# Swapping side chains on a minibinder for an archaeal HxlR-type protein

The target was an archaeal HTH hxlR-type domain-containing protein.

Target sequence: MEVWEDLKNMRNCPIEVSLNYLGKKWTMQIIRDLFNGKKRFSEFLESNPQISTKMLSLRLKELQESGLIKKTVISTTPVKIKYSLTQKGKALNRILFRLAEFSLNNYPNDVYYKAPKSIESDMLNLKDFFEANNF

Starting binder: DDEKKARRRRIKIEILPLAIEAAAESNNGMSSSEIKKYIKEAKKIASRDDSDDADDIDELAAIVFIILD

A model of the two together, with the target as the first chain:
Amino acid sequence: MEVWEDLKNMRNCPIEVSLNYLGKKWTMQIIRDLFNGKKRFSEFLESNPQISTKMLSLRLKELQESGLIKKTVISTTPVKIKYSLTQKGKALNRILFRLAEFSLNNYPNDVYYKAPKSIESDMLNLKDFFEANNF
Amino acid sequence: DDEKKARRRRIKIEILPLAIEAAAESNNGMSSSEIKKYIKEAKKIASRDDSDDADDIDELAAIVFIILD
Repeated sequence: MEVWEDLKNMRNCPIEVSLNYLGKKWTMQIIRDLFNGKKRFSEFLESNPQISTKMLSLRLKELQESGLIKKTVISTTPVKIKYSLTQKGKALNRILFRLAEFSLNNYPNDVYYKAPKSIESDMLNLKDFFEANNF
Repeated sequence: DDEKKARRRRIKIEILPLAIEAAAESNNGMSSSEIKKYIKEAKKIASRDDSDDADDIDELAAIVFIILD
């Protein structure tokens, strides 16, 4: 296999580039929450009880600067903002499914309170959710 | 429930220093009077006790973001 010959034009490892955008703590959890319909700062805090307000603010700013999310001002009286995935951010759908697939296959005891009726059925539902919403 | 409500109230208090820090770091051309207006609004929201804490948190966070934007 001569995969290195096809990769000589790369200045950076593409996995390392992805991790520079996605590998900080809380980043993928916020992205998960956006796919699950969360859009407000308070909703991200509730979904992630251990994140601080300062850290959440920083991660949201970083995600906006990297083009993965956008903010929309819905009102100015009172000021209201929602967060949403950009088209680039929506491309993370399959990565999230593959993360879920890995843990279901390899660490099911960490995922479930008790043995599920069917891991395969749960995995299919997750695949349908993430791939049906592919934009 | 009581723990979730207490956490939300702590968060309301914690966001106000972030707004003050944002005011000191603002570099988006916002005037001193506009920043003072937002800080006054943030202090009012943080001290409200007859409102939904989650809505207050969202309004405070939006103020921080506007000052830094």

All structures and effects described here came from computation, and none was measured experimentally.

## Helices 3 and 1, facing the target's Phe41, Thr53 and Glu46

The first variant swapped the binder's Ala61 to Gly and was predicted to bind more tightly than the starting design. Alanine had rested against the target's Phe41, whereas glycine only grazed it and Tyr83. Losing the methyl group may have let helix 3 settle differently: binder Ile66 moved from the target's Val79 to Ile81, and binder Asp69 gained a hydrogen bond to the target's Gln64. This became the baseline, the design to beat.

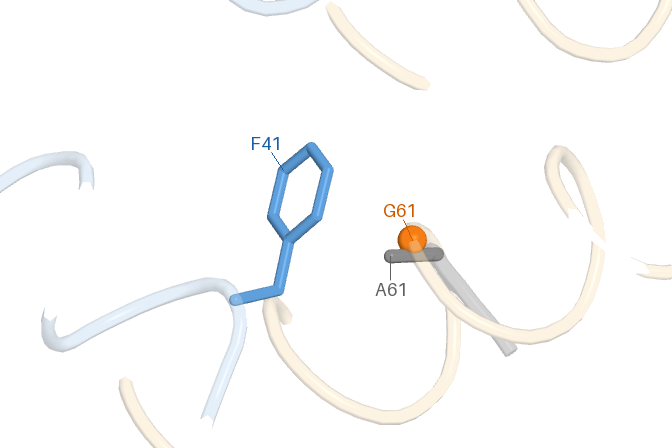
Ala61 to Gly beside the target's Phe41, with the old side chain in gray, the new one in orange and target residues in blue. The close-ups each come from a single predicted structure, whose polar contacts are dashed; the discussion ignores those that don't recur across predictions.

Modeling suggested that swapping Ala19 to Glu cost affinity. The alanine had no lasting contact, while glutamate hydrogen-bonded to the target's Thr53 and the backbone of Lys54. However, binder Leu18 lost its hold on both residues, and binder Glu21 lost its salt bridge to Lys54. The new contacts apparently displaced more useful ones.

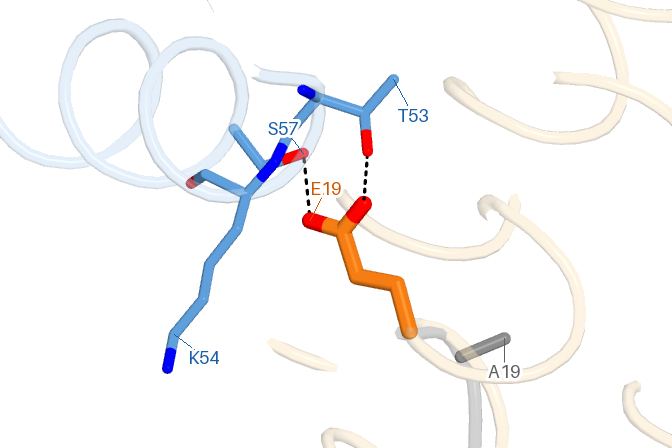
Ala19 to Glu with the target's Thr53, Lys54 and Ser57.

Arg8 to Lys was neutral for predicted binding, so the baseline stayed. Arginine had formed a salt bridge with the target's Glu46, and lysine found no stable partner, suggesting that this ion pair contributed little.

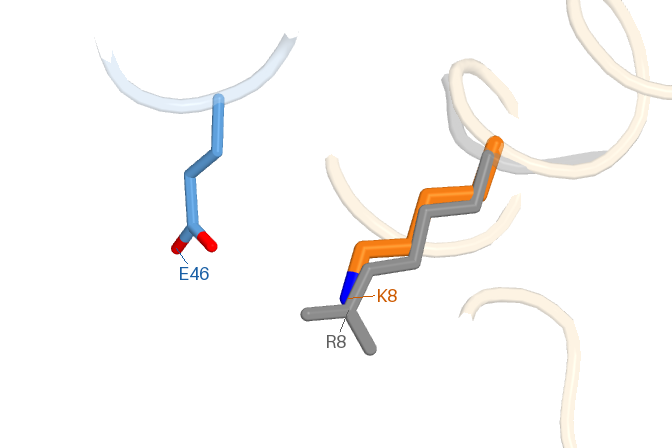
Arg8 to Lys near the target's Glu46.

## The binder's C-terminal end and helix 2

Glu41 to Gln, together with Phe65 to Gln, was computed to lower affinity. Binder position 41 had no persistent contact either way. Phe65 had nestled among the target's Leu60, Lys61, Gln64, Lys71 and Tyr83, whereas glutamine offered a hydrogen bond to the Ser57 backbone. Lost nonpolar packing is a plausible cause, though the swaps were not separated.

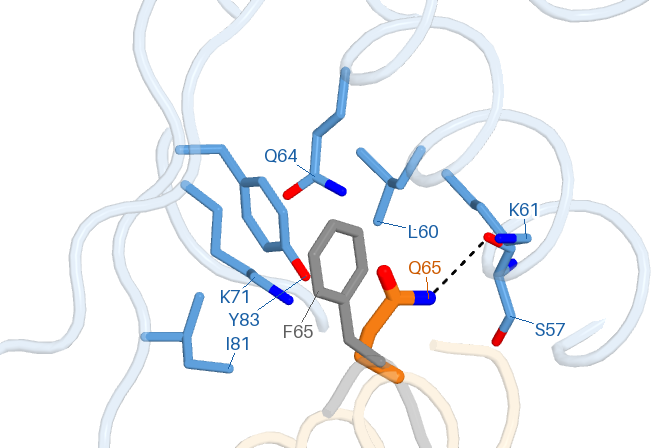
Phe65 to Gln among target residues including Ser57, Leu60, Lys61 and Tyr83.

The Asp69 to Met mutant was expected to bind far more weakly than the baseline. Aspartate had hydrogen-bonded to the target's Gln64 and paired with Lys71. With methionine, the binder could not be placed reliably, hinting that this polar spot suited a greasy chain poorly.

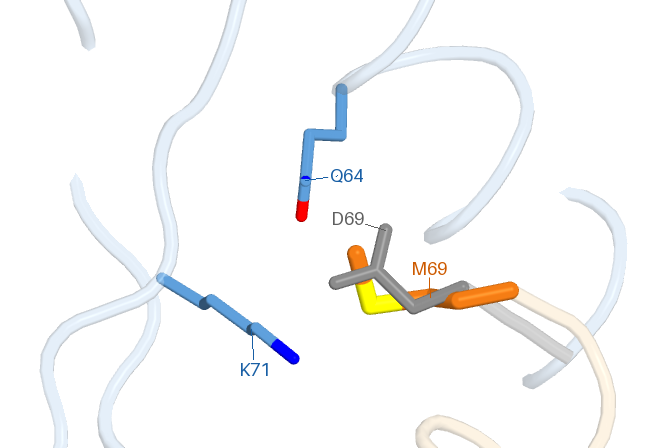
Asp69 to Met with the target's Gln64 and Lys71.

On swapping Tyr38 to Phe, the binder lost affinity in the model. Both rings only brushed the target's Val79 from helix 2, so the contacts did not explain why the hydroxyl mattered.

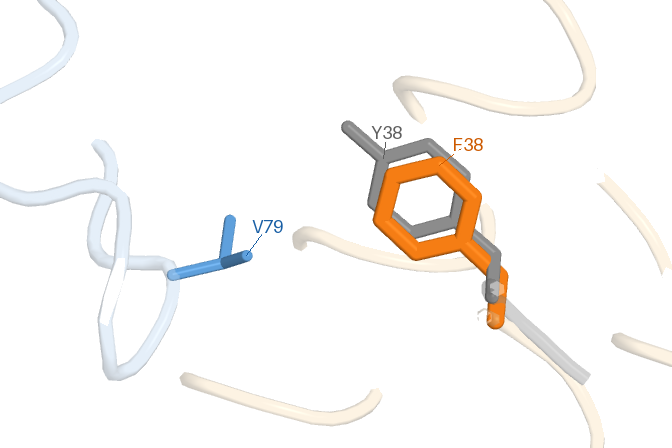
Tyr38 to Phe near the target's Val79.

Combining Glu59 to Gln with Leu68 to Met was favorable for predicted binding. Binder position 59 stayed against the target's Pro78. Leu68 had hardly reached the target's Lys61, but the longer, flexible methionine lay along Ser57, Leu58 and Lys61. Binder Ile63 also met the target's Val79, while binder Asp55 lost its salt bridge to Arg40. Broader packing may have helped, but neither swap was tested alone. Both entered the baseline.

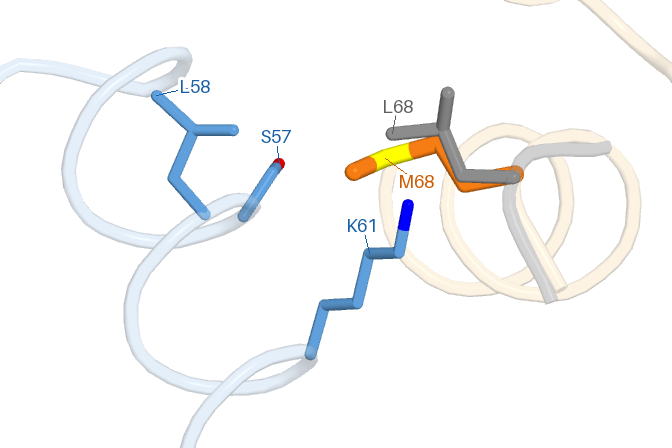
Leu68 to Met with the target's Ser57, Leu58 and Lys61.

Phe65 to Lys was computed to reduce affinity sharply, leaving no trustworthy model of the complex. It put a positive charge where the ring had lain between the target's Leu60, Tyr83, Lys61 and Lys71. Burying that charge beside other lysines was probably costly.

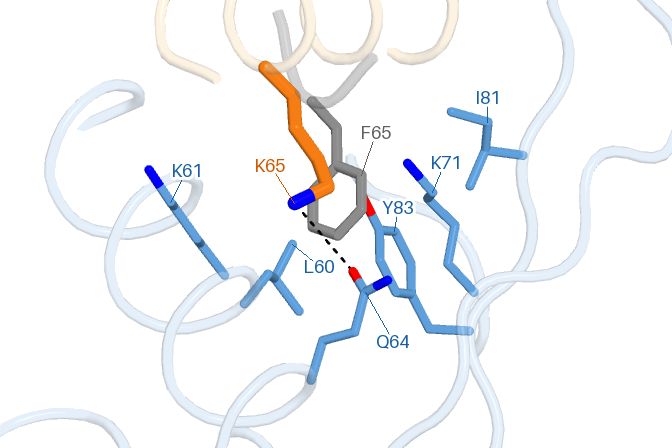
Phe65 to Lys among target residues including Leu60, Lys61, Lys71 and Tyr83.

## Around the target's Thr53, Leu60 and Val79

The Glu14 to Phe mutant was predicted to bind less tightly than the baseline. Both side chains merely skimmed the target's Thr53, so the ring added no real packing, and the contacts gave no clear reason for the drop.

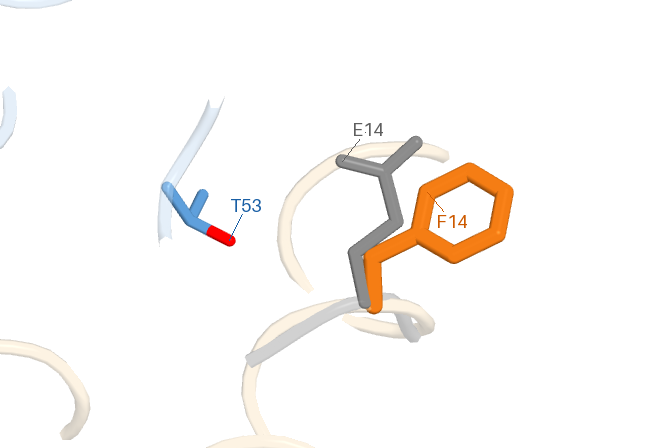
Glu14 to Phe beside the target's Thr53.

Modeling indicated a gain in affinity when Asp53 to Ser was paired with Phe65 to Met. Binder position 53 had no steady partner before or after. Methionine kept the ring's contacts with the target's Leu60 and Lys61, gave up Gln64, Lys71 and Tyr83, and reached Phe41 and Ser57. Unlike glutamine or lysine, it preserved the site's nonpolar character, which may explain its fit, although the serine could also have contributed. Both swaps were carried forward.

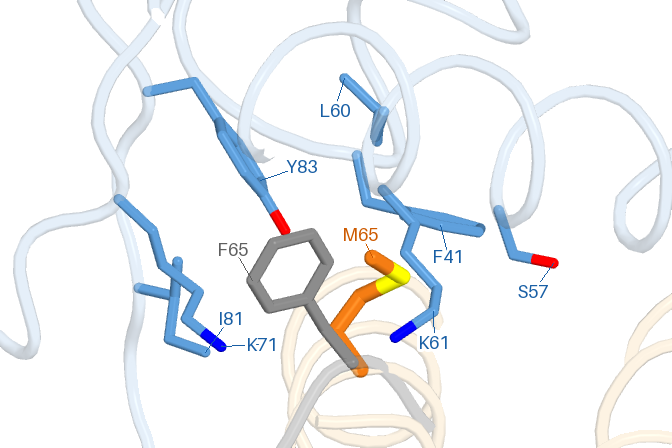
Phe65 to Met among target residues including Phe41, Ser57, Leu60 and Lys61.

Glu41 to Gln plus Ala62 to Gly had a neutral effect on predicted binding and was not kept. Glycine loosened alanine's contact with the target's Val79 and Ile81, and Gln41 remained peripheral. Meanwhile, binder Tyr38 settled against the target's Thr76 and Val79, perhaps compensating.

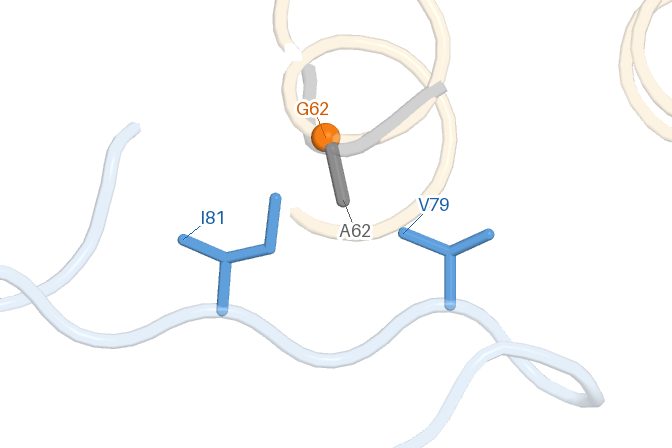
Ala62 to Gly with the target's Val79 and Ile81.

## The target's Arg40 to Ser42 and the binder's periphery

Asp58 to Tyr was computed to weaken binding severely. Aspartate had formed a salt bridge with the target's Arg40 and hydrogen bonds to the Phe41 and Ser42 backbone and the Ser42 side chain. Tyrosine yielded no dependable binding arrangement, probably because a bulky, neutral ring could not reproduce that compact network.

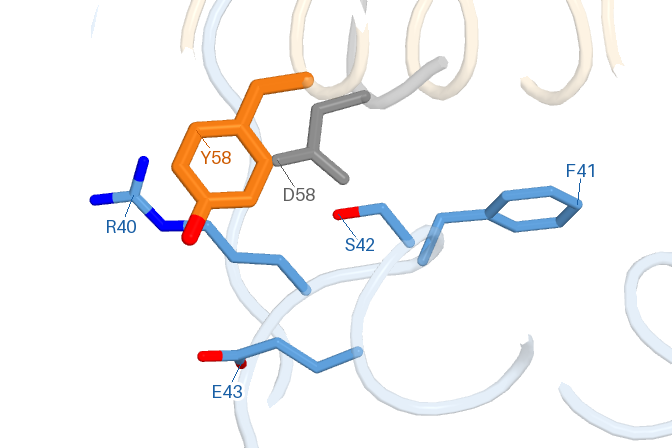
Asp58 to Tyr with the target's Arg40, Phe41, Ser42 and Glu43.

The mutant carrying Lys12 to Gln and Glu41 to Gln was expected to bind much as the baseline did, and was set aside. Binder position 12 made no lasting contact, and position 41 only grazed the target around Val79, so neither charge seemed important.

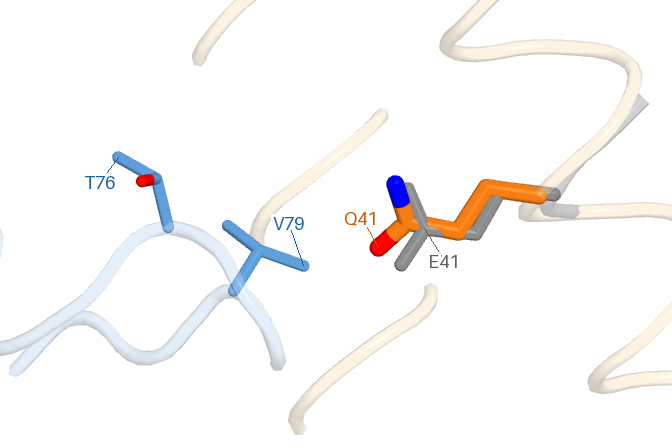
Glu41 to Gln near the target's Thr76 and Val79.

With Ser33 to Glu, the binder retained its modeled affinity, and the baseline stood. Neither residue engaged the target from this spot on helix 2, which likely explains why the added charge was tolerated.

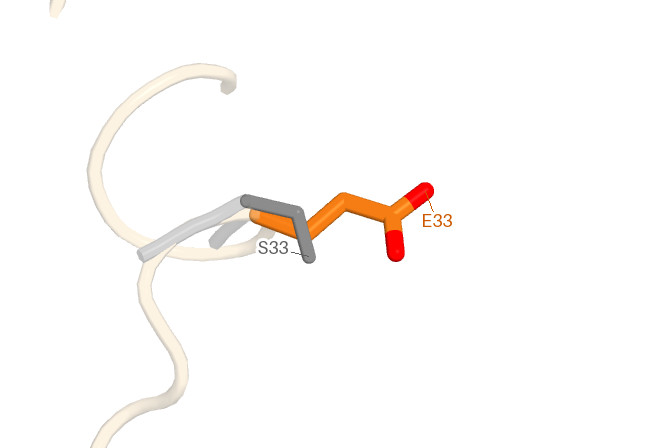
Ser33 to Glu, with no target residue close enough to be drawn.

## Polar contacts along helices 1 and 3

Arg10 to Phe with Glu21 to Asn was unfavorable for predicted binding. Phenylalanine still lay against the target's Leu45 and Thr53, but could not make arginine's hydrogen bond to the Ile51 backbone. Asparagine dropped the salt bridge to the target's Lys54, and binder Glu14 lost its contacts with Thr53. Any of these losses could have mattered.

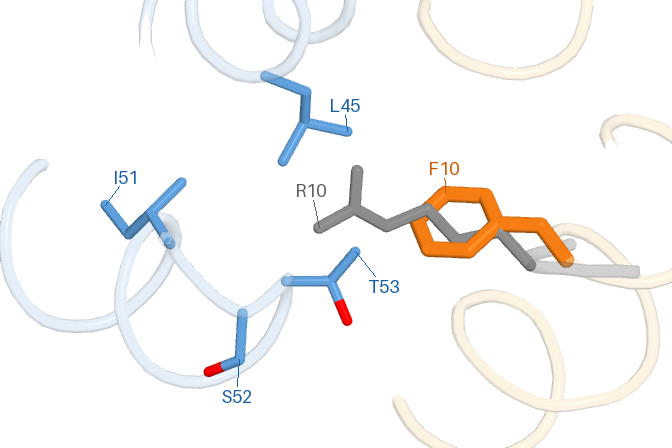
Arg10 to Phe with the target's Leu45, Ile51, Ser52 and Thr53.

Gly61 to Asn combined with Asp69 to Trp was computed to lower affinity greatly. Asparagine pressed against the target's Phe41 and hydrogen-bonded to Tyr83, while binder Met65 lost Phe41. Tryptophan leaned on the target's Gln64 and Lys71 in place of the salt bridge. Earlier variants had favored smallness at 61 and disfavored a greasy chain at 69, so both swaps were suspects.

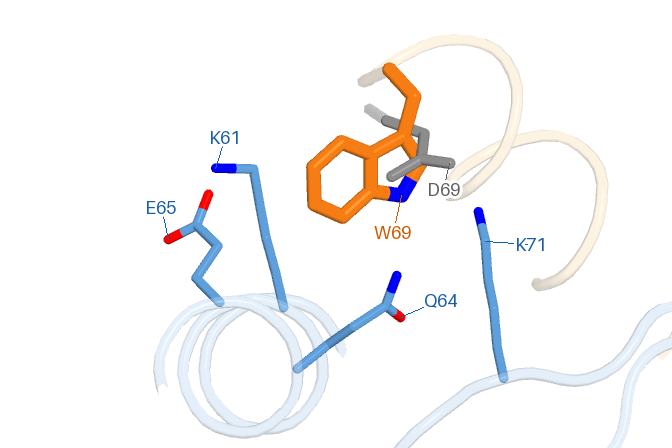
Asp69 to Trp with the target's Lys61, Gln64, Glu65 and Lys71.

The Glu14 to Gln, Asp58 to Glu mutant was predicted to bind more weakly than the baseline. In this baseline Glu14 hydrogen-bonded to the target's Thr53, an interaction glutamine lost. Glu58 kept the hydrogen bonds to the target's Phe41 and Ser42 but lost the Arg40 salt bridge, perhaps because the longer chain misplaced its charge. The blame could not be divided.

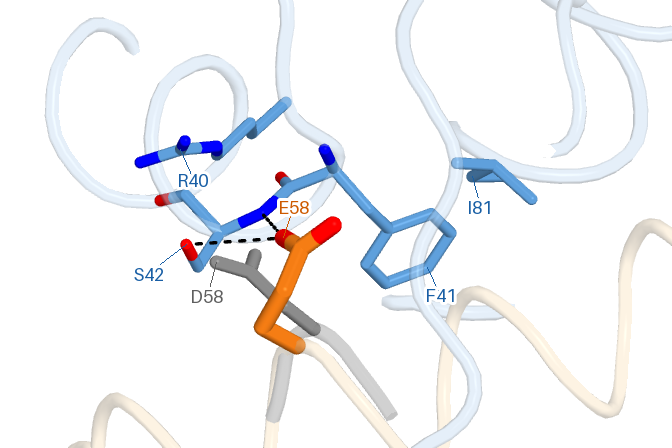
Asp58 to Glu with the target's Arg40, Phe41, Ser42 and Ile81.

Glu3 to Lys with Asp69 to Asn preserved modeled affinity and was not adopted. Lys3 turned a like-charge encounter with the target's Glu46 into a salt bridge, and binder Arg7 paired with Glu46 too. Asn69 gave up the salt bridge to the target's Lys71. The changes may have cancelled, or a small polar residue may have sufficed at 69.

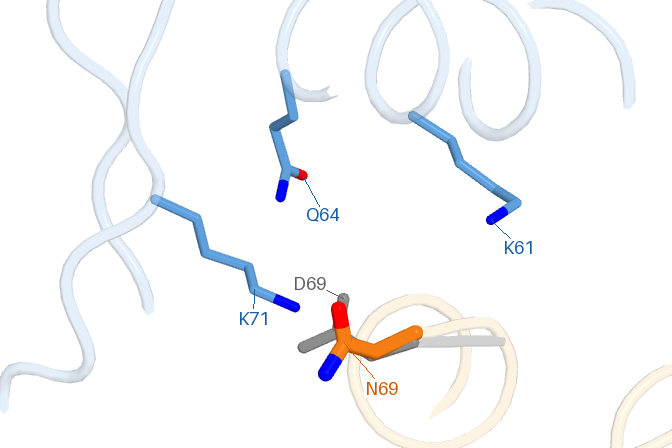
Asp69 to Asn with the target's Lys61, Gln64 and Lys71.

## The whole interface

The best design carried Asp53 to Ser, Glu59 to Gln, Ala61 to Gly, Phe65 to Met and Leu68 to Met, all on helix 3. It was predicted to bind far better than the start, with a confidently modeled interface.

Final binder: DDEKKARRRRIKIEILPLAIEAAAESNNGMSSSEIKKYIKEAKKIASRDDSDSADDIDQLGAIVMIIMD

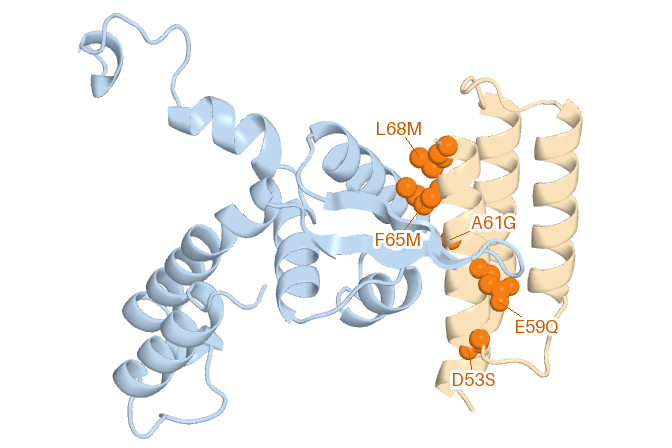
The final complex, with the target in pale blue, the binder in pale orange and side chains that differ from the start as orange spheres.

On helix 3, the predictions favored aspartate at binder position 58, facing the target's Arg40 to Ser42, and glycine at 61 beside Phe41. They favored nonpolar chains at 65 and 68, where methionines covered the target's surface around Ser57 and Lys61. Just beyond, position 69 did best with a small polar residue near the target's Lys71.

On helix 1, they favored keeping Arg10, Glu14, Leu18 and Glu21 along the target's Ile51 to Lys54, with Ala19 left small. On helix 2, tyrosine was preferred at 38, while charge changes at peripheral positions such as 12, 33 and 41 appeared tolerable.

The changes to avoid, by these predictions, were an aromatic ring at 14 or 58, a polar or positive chain at 65, a large hydrophobic residue at 69, and new contacts that pushed established ones aside.